Client: The target is ribonuclease P protein component 4 from TACK group archaea. Where does the antibody Fv sit?

Consultant: On a loop and neighboring strands rich in nonpolar residues, flanked by helices. All structures and binding outcomes here are predictions from modeled interfaces, not measurements.

Client: The target sequence is: MRELARERIDILFNMAVKVYPHNKELARRYVFLAFKIAMRARIRIPRRWRWRYCKKCFSPMIPGVNALVRIKPKGESYIVIHCLDCGNIYRIPLKRRDRGR

The starting Fv is: VH: DVQLQESGPSLVKPSQTLSLTCSVTGDSISEHNWSWIRKFPGNRLEYMGFVSPKGIVMYNPSLKSRISITRDTSKNQYYLDLNSVTTEDTATYYCANGGLDYWGQGTLVTVSA VL: DIVLTQSPATLSVTPGNSVSLSCRASQSVDFFLHWYQQKSHESPRLLIKYATTLESGIPSRFSGSGSGTDFTLSINSVETEDFGMYFCQQAYVFPYTFGGGTKLEIK

Modelled complex:
Amino acid sequence: MRELARERIDILFNMAVKVYPHNKELARRYVFLAFKIAMRARIRIPRRWRWRYCKKCFSPMIPGVNALVRIKPKGESYIVIHCLDCGNIYRIPLKRRDRGR
Amino acid sequence: DVQLQESGPSLVKPSQTLSLTCSVTGDSISEHNWSWIRKFPGNRLEYMGFVSPKGIVMYNPSLKSRISITRDTSKNQYYLDLNSVTTEDTATYYCANGGLDYWGQGTLVTVSA
Amino acid sequence: DIVLTQSPATLSVTPGNSVSLSCRASQSVDFFLHWYQQKSHESPRLLIKYATTLESGIPSRFSGSGSGTDFTLSINSVETEDFGMYFCQQAYVFPYTFGGGTKLEIK
């Protein structure tokens, strides 16, 4: 049950990224559905997707497309992610060896 | 079919402003990110910056306050202004969409007295 | 800025042989690495997006692998149309950066 939910979440996030350039609203629906599946299955969103969606508007946050990622200050304190679709900003504490894991 | 075309002067004097236009056909510029990239002699590529659908601009810090990217959605065009140019700004300038899967043909701009 | 180091700088190959091009990042870019081809007097052409995804219309002899800091572009059975420059590009952390390129030339 929980492994099936993780597989569905991965599929939905991948579909959201793929469809985003063509249909932003459908991409948001896929992300929202993935979020609901995780809640109902009582599992956390897989680590590879954690900061890959906006918790405010449920857009997939795709660096280089609709999300701006910066390291502040001088790469030792935190990562800043701007969702360019809704303007929300996320500040994620950075541990040098754990970034991107 | 999305097409991008750069236009502007091929020769600019030092200390002047380099101004380029990208004309986009086949899609509306109001719905996408639009980028400027340049290629120096010796095959070094530099991502210069972009403008977003909501008008947010982001510039490469290497260009400091010299760069401006603007757009005119009624003409389906977006623009590059680079102030206070030097011979080191001699490059081929490309416009491209945000995903860099559609590029203009490029325009060589030479900065020379 | 994230530095991308491409190697080798020049690769001479006889058509029909296979090659691999390397791109190494100074810090992790996850899978947000893209590969471009640029022939003389042409604009860059996107080949591979997100490290491994073949762009629509690109021949299947092109493939990408890697994640984090080490990435490879592979060309199976090089054809004469494949000669030119190849660039990697990270789109993870702004400002986005390009590698110095690998020139693929006929042996």

Numbering is sequential along each chain. H: and L: mark the heavy and light chains; target residues have no prefix.

The first mutant combines L:Phe94Asn and L:Tyr96Leu. The phenylalanine touches Leu68 and shares a backbone hydrogen bond with Val69; the tyrosine touches Gly64.

Consultant: It ranks worse. No reliable pose emerges, so contacts cannot explain why.

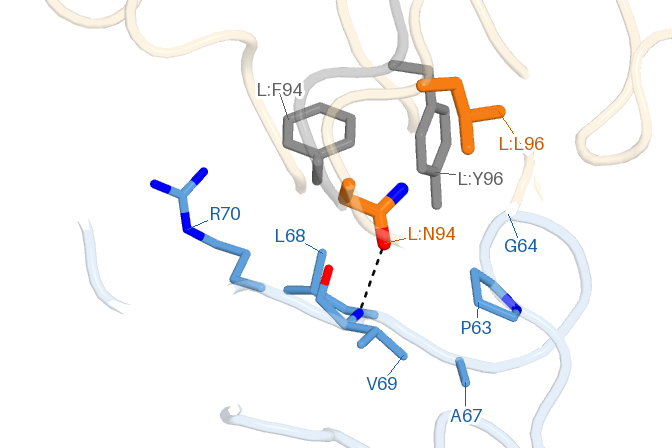
L:Phe94Asn and L:Tyr96Leu near Gly64 and Leu68, with old side chains gray, new ones orange and target residues blue. Throughout, dashed lines are the polar contacts of just the one model drawn; the text follows the consensus of the predictions, so the two can differ.

Client: What about H:His32Asn with L:Gln27Leu? The originals graze Pro21 and Ile71, respectively.

Consultant: This ranks better and becomes the working design. The asparagine has no stable contact and the leucine only grazes Ile71, leaving the gain unexplained.

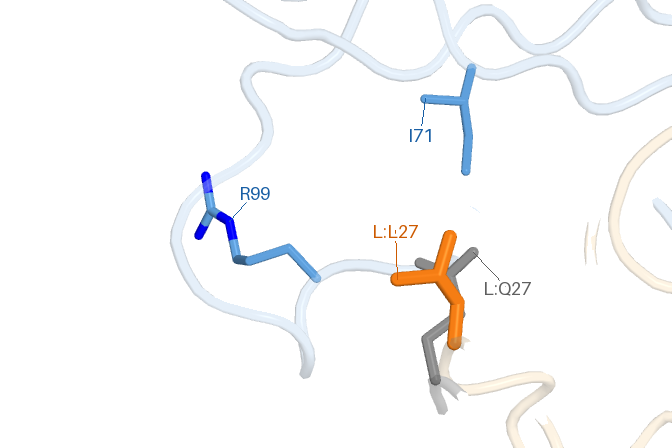
L:Gln27Leu near Ile71 and Arg99.

Client: And L:Tyr92Phe with L:Phe94Leu, whose original rings rest on Pro63 and Leu68?

Consultant: The pair is predicted to be severely damaging. The pose is uncertain, and neither substitution can be blamed individually.

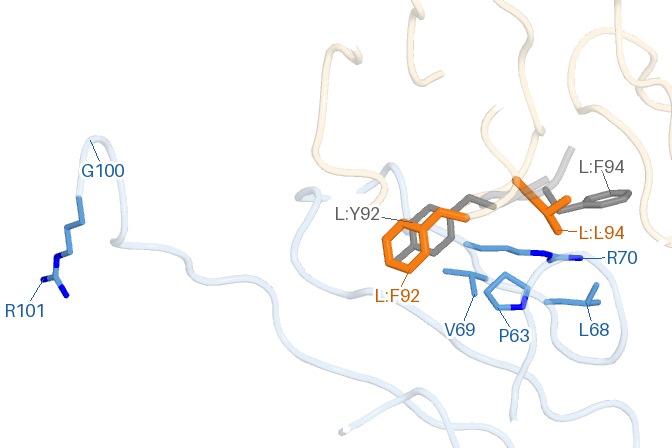
L:Tyr92Phe and L:Phe94Leu near Pro63 and Leu68.

Client: H:Phe50Ser and L:Phe32Val? The heavy-chain ring contacts Leu68 and Leu84, the light-chain ring Arg52 and Pro63.

Consultant: That ranks far worse. Lost aromatic packing is a plausible cause, but there is no dependable pose to check.

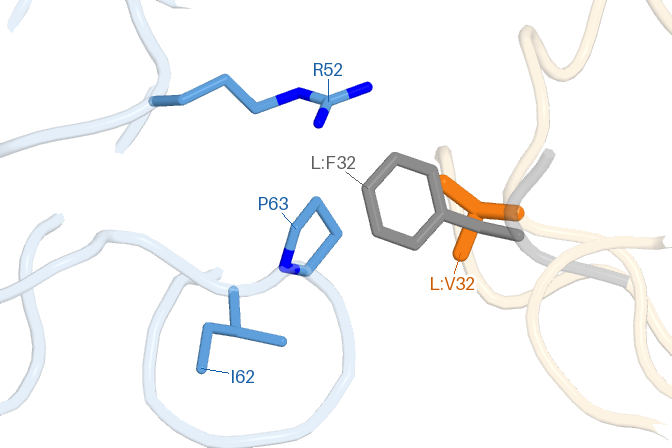
L:Phe32Val near Arg52 and Pro63.

Client: How about H:Asn33Ala with H:Pro53Ala? The asparagine hydrogen-bonds to the Val65 backbone; the proline has no consistent contact.

Consultant: Predicted to be advantageous, both join the working design. H:Ala33 packs against Val65, while H:Ala53 stays unengaged. H:Ile56 gains Leu84 and L:Tyr96 gains Pro63, although L:Tyr92 leaves Pro63 and L:Asp30 loses its Arg52 salt bridge. Added nonpolar packing may outweigh the polar losses.

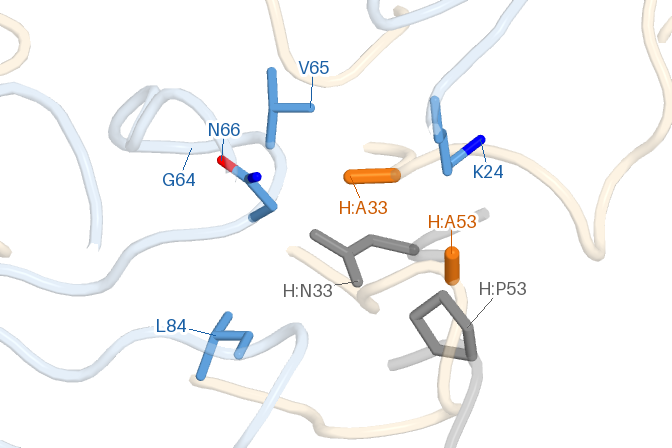
H:Asn33Ala and H:Pro53Ala near Val65 and Leu84.

Client: Take L:Tyr92Gln with L:Tyr96Arg. The former tyrosine now touches Val69; the latter covers Pro63 and Gly64, hydrogen-bonding to the glycine's backbone.

Consultant: The mutant ranks worse. The glutamine only brushes the target, the arginine bonds to the Pro63 backbone, and H:Ile56 loses Leu84. Flexible polar side chains probably replace the rings' packing poorly.

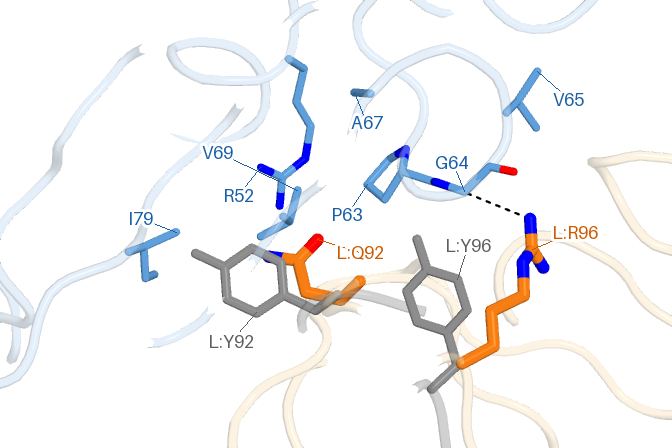
L:Tyr92Gln and L:Tyr96Arg near Pro63, Gly64 and Val69.

Client: What of H:Gly98Gln with L:Phe32Val? The glycine skims Gly64 and Val65; the phenylalanine lies against Arg52 and Pro63.

Consultant: They are predicted to be damaging. The glutamine reaches Val65 and L:Ala91 gains a backbone bond to Gly64, but the valine keeps only Pro63. H:Ala33, H:Ile56 and L:Tyr96 also lose packing, which may outweigh the gains.

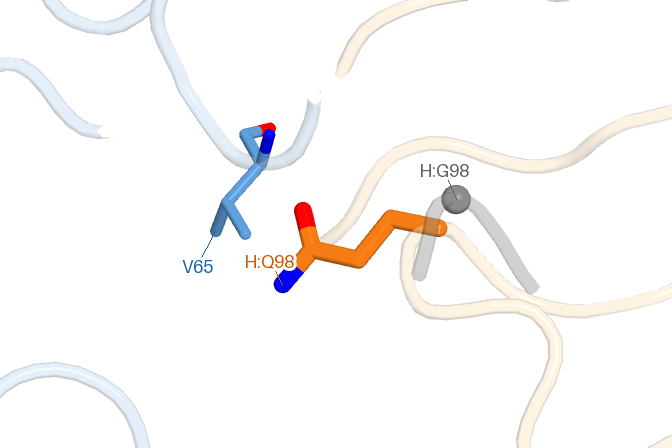
H:Gly98Gln near Val65, with the old binder overlaid on the new pose.

Client: And L:Ser28Asn, where the serine grazes Asp98?

Consultant: It is predicted to be tolerated, ranking about level, and is not kept. The asparagine grazes Arg101 instead, suggesting a peripheral position; elsewhere H:Phe50 gains Gly64.

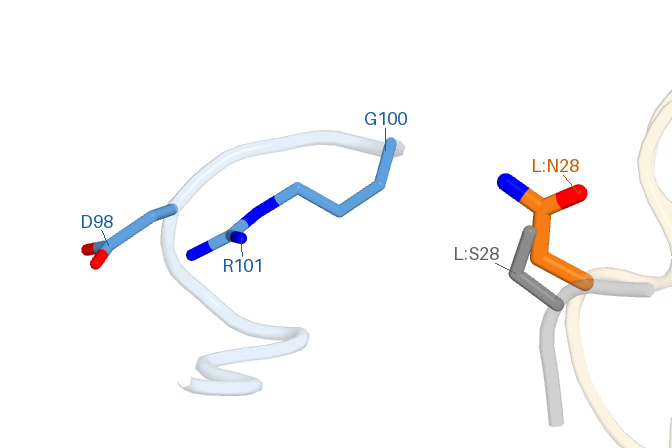
L:Ser28Asn near Asp98 and Arg101.

Client: What does L:Phe94Leu do alone? The phenylalanine still has its Leu68 contact and Val69 backbone bond.

Consultant: It ranks far better and enters the working design. Leucine keeps both interactions and adds Pro63 and Gly64, so its branched shape probably fits this loop better. H:Phe50 gains Gly64, L:Tyr50 gains Val17, and the L:Tyr92 backbone bonds to Arg52. Meanwhile L:Phe32 loses Pro63, L:Val93 loses Arg70, and L:Tyr96 loses its Gly64 bond. The earlier pairing may therefore have suffered from L:Tyr92Phe, though the heavy chain also differs.

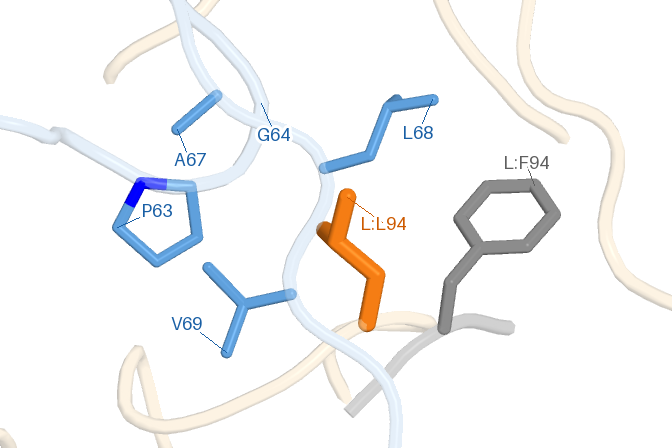
L:Phe94Leu near Pro63, Gly64 and Leu68.

Client: Consider H:Asn32Lys with H:Ala33Gly. The asparagine now packs against Pro21 and hydrogen-bonds to its backbone; the alanine touches Val65.

Consultant: Together they rank worse. Lysine keeps the packing without the bond, and glycine hardly reaches Val65. A new salt bridge from H:Glu31 to Lys24 apparently cannot compensate.

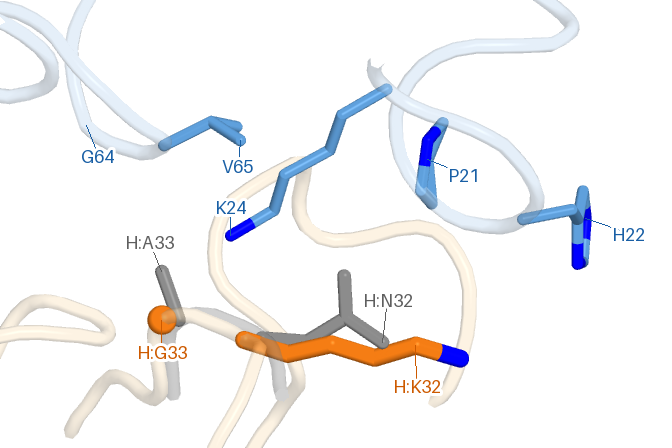
H:Asn32Lys and H:Ala33Gly near Pro21 and Val65.

Client: L:Leu27Arg and L:Phe31Met? The leucine skims Ile71, and the phenylalanine lies against Arg48 and Trp49.

Consultant: The ranking is essentially unchanged, so the working design stays. Arginine packs against Ile71, and methionine retains both of the ring's partners, suggesting that aromaticity is dispensable there.

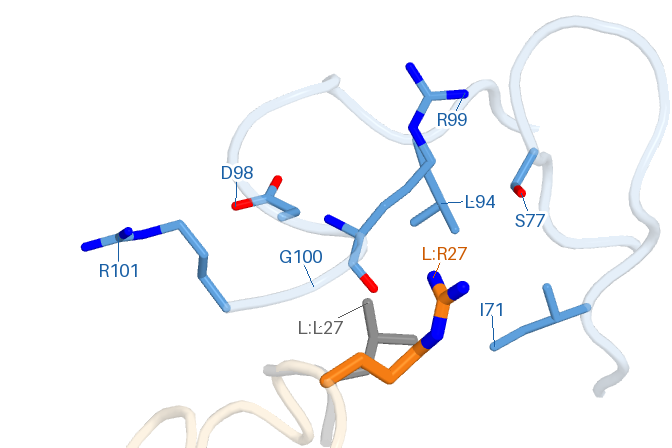
L:Leu27Arg near Ile71 and Arg99.

Client: How do L:Phe32Tyr and L:Ala91Ile fare? The phenylalanine contacts Arg52; the alanine just brushes Arg52 and Pro63.

Consultant: They rank far worse. Tyrosine adds Pro63, which isoleucine only grazes, while H:Phe50 loses Leu68 and L:Tyr92 loses its hold on Arg52. Extra bulk may displace neighboring contacts.

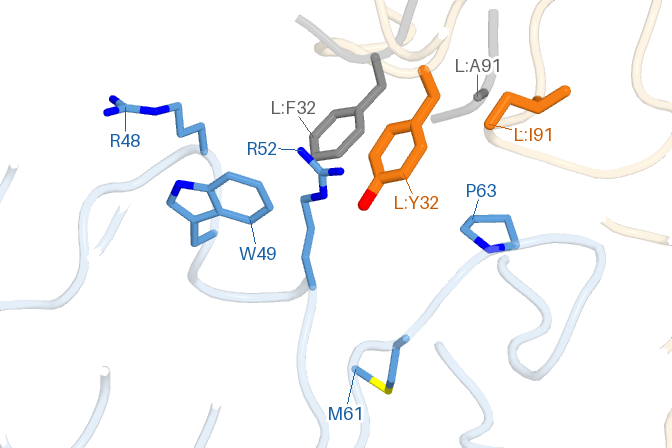
L:Phe32Tyr and L:Ala91Ile near Arg52 and Pro63.

Client: And H:Asp101Glu? The aspartate has no lasting target contact.

Consultant: It is predicted to be tolerated, without gain, and is left out. Glutamate is equally unengaged, which probably explains the tie.

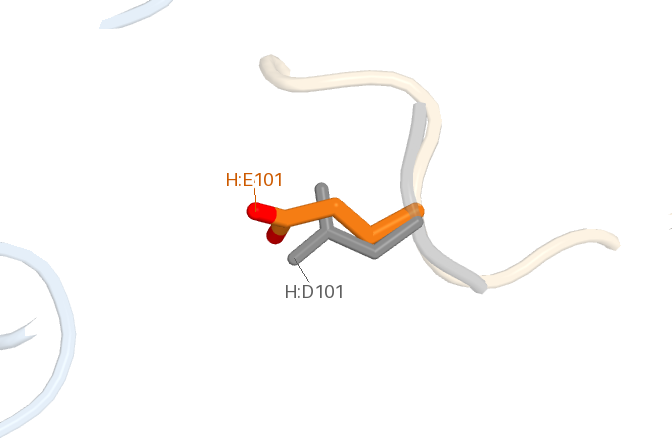
H:Asp101Glu, with no target residue close enough to draw.

Client: What about L:Leu27Tyr with L:Ala91Ile? The leucine lightly touches Ile71, the alanine Arg52 and Pro63.

Consultant: This mutant is predicted to be severely damaging. Tyrosine meets Arg99 and isoleucine meets Pro63, but again H:Phe50 loses Leu68 and L:Tyr92 its Arg52 bond. The repetition suggests crowding by L:Ile91, although no mutant isolates it.

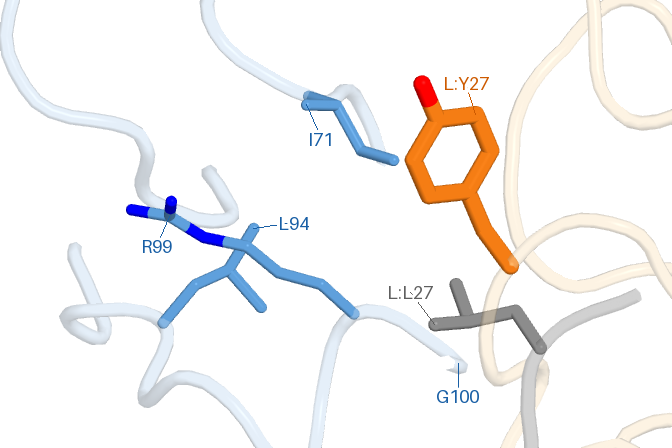
L:Leu27Tyr near Ile71 and Arg99.

Client: H:Asn32Leu with H:Phe50Tyr? The asparagine bonds to Pro21; the phenylalanine spans Gly64, Leu68 and Leu84.

Consultant: That combination ranks far worse. Leucine touches Pro21 without the bond. The tyrosine and H:Ile56 lose Leu84, which H:Lys54 picks up, and L:Leu94 loses Pro63. Either the missing bond or a hydroxyl in a nonpolar patch could be responsible.

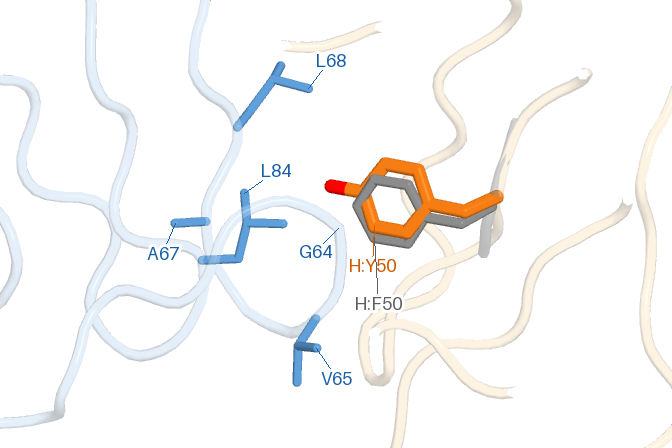
H:Phe50Tyr near Gly64, Leu68 and Leu84.

Client: Take L:Tyr50Arg with L:Tyr96Gly. The former tyrosine touches Val17; the latter packs against Pro63 and bonds to its backbone.

Consultant: The pair is predicted to be damaging. Arginine hydrogen-bonds to Asn14 instead, and glycine holds no contact. One polar bond seems a poor trade for two packed rings.

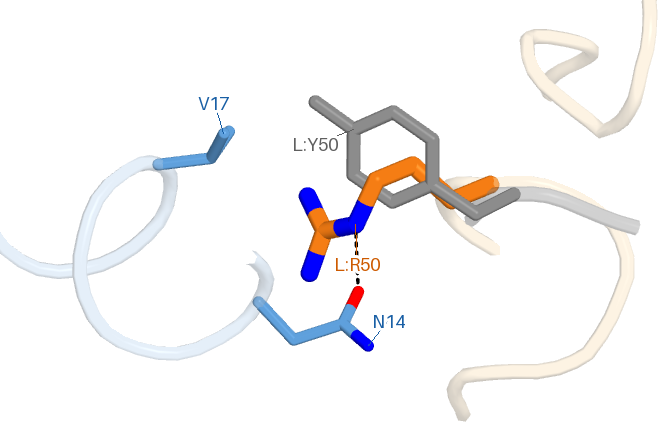
L:Tyr50Arg near Asn14 and Val17.

Client: And H:Asn32Val with L:Leu94Thr? The asparagine bonds to Pro21; the leucine covers Pro63, Gly64 and Leu68 and pairs with the Val69 backbone.

Consultant: They rank far worse. Valine keeps only the Pro21 packing. Threonine adds another bond to Val69 but gives up Gly64 and Leu68. Both losses may contribute.

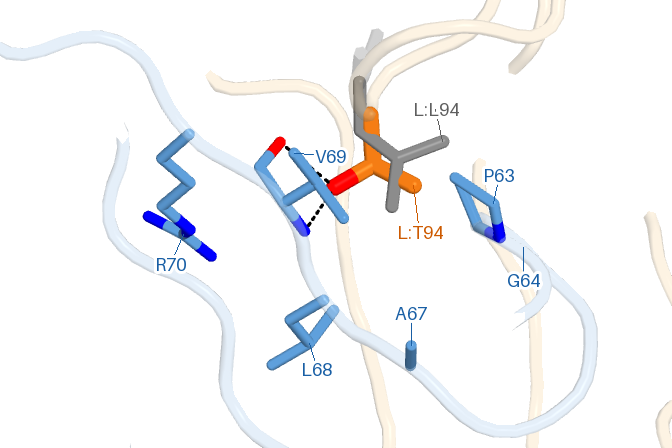
L:Leu94Thr near Pro63, Leu68 and Val69.

Client: Which design is best overall?

Consultant: The one carrying H:His32Asn, H:Asn33Ala, H:Pro53Ala, L:Gln27Leu and L:Phe94Leu. It ranks far better than the start, with a confidently predicted interface.

Its sequence is: VH: DVQLQESGPSLVKPSQTLSLTCSVTGDSISENAWSWIRKFPGNRLEYMGFVSAKGIVMYNPSLKSRISITRDTSKNQYYLDLNSVTTEDTATYYCANGGLDYWGQGTLVTVSA VL: DIVLTQSPATLSVTPGNSVSLSCRASLSVDFFLHWYQQKSHESPRLLIKYATTLESGIPSRFSGSGSGTDFTLSINSVETEDFGMYFCQQAYVLPYTFGGGTKLEIK

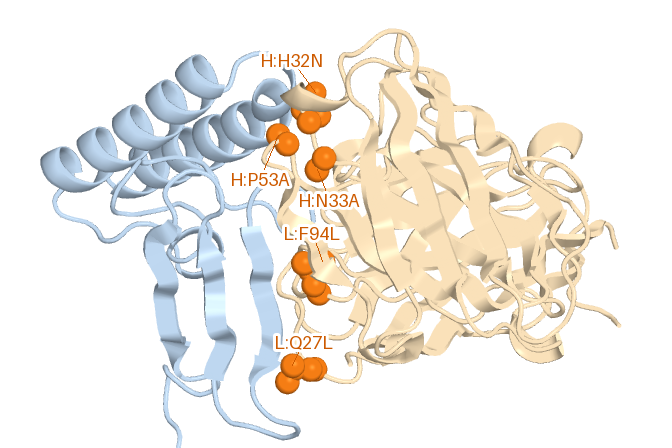
The final complex, with the target pale blue, the binder pale orange and side chains that differ from the start as orange spheres.

Client: So what does this target want from a binder?

Consultant: The predictions favor close nonpolar packing around Pro63, Gly64, Leu68 and Leu84, supported by hydrogen bonds to the target's backbone. The clearest preference is leucine at L:94, the only gain isolated by a single substitution.

Paired substitutions more tentatively favor phenylalanine at H:50 against Leu68 and Leu84, L:Phe32 and L:Tyr92 against Arg52, and L:Tyr96 against Pro63. They also support L:Tyr50 beside Val17, H:Ala33 beside Val65, and H:Asn32 for its bond to Pro21. Positions L:27, L:28, L:31 and H:101 appear more forgiving.

The predictions argue against adding bulk at L:91, replacing the central rings with small or polar residues, and trading packing for an extra hydrogen bond or salt bridge.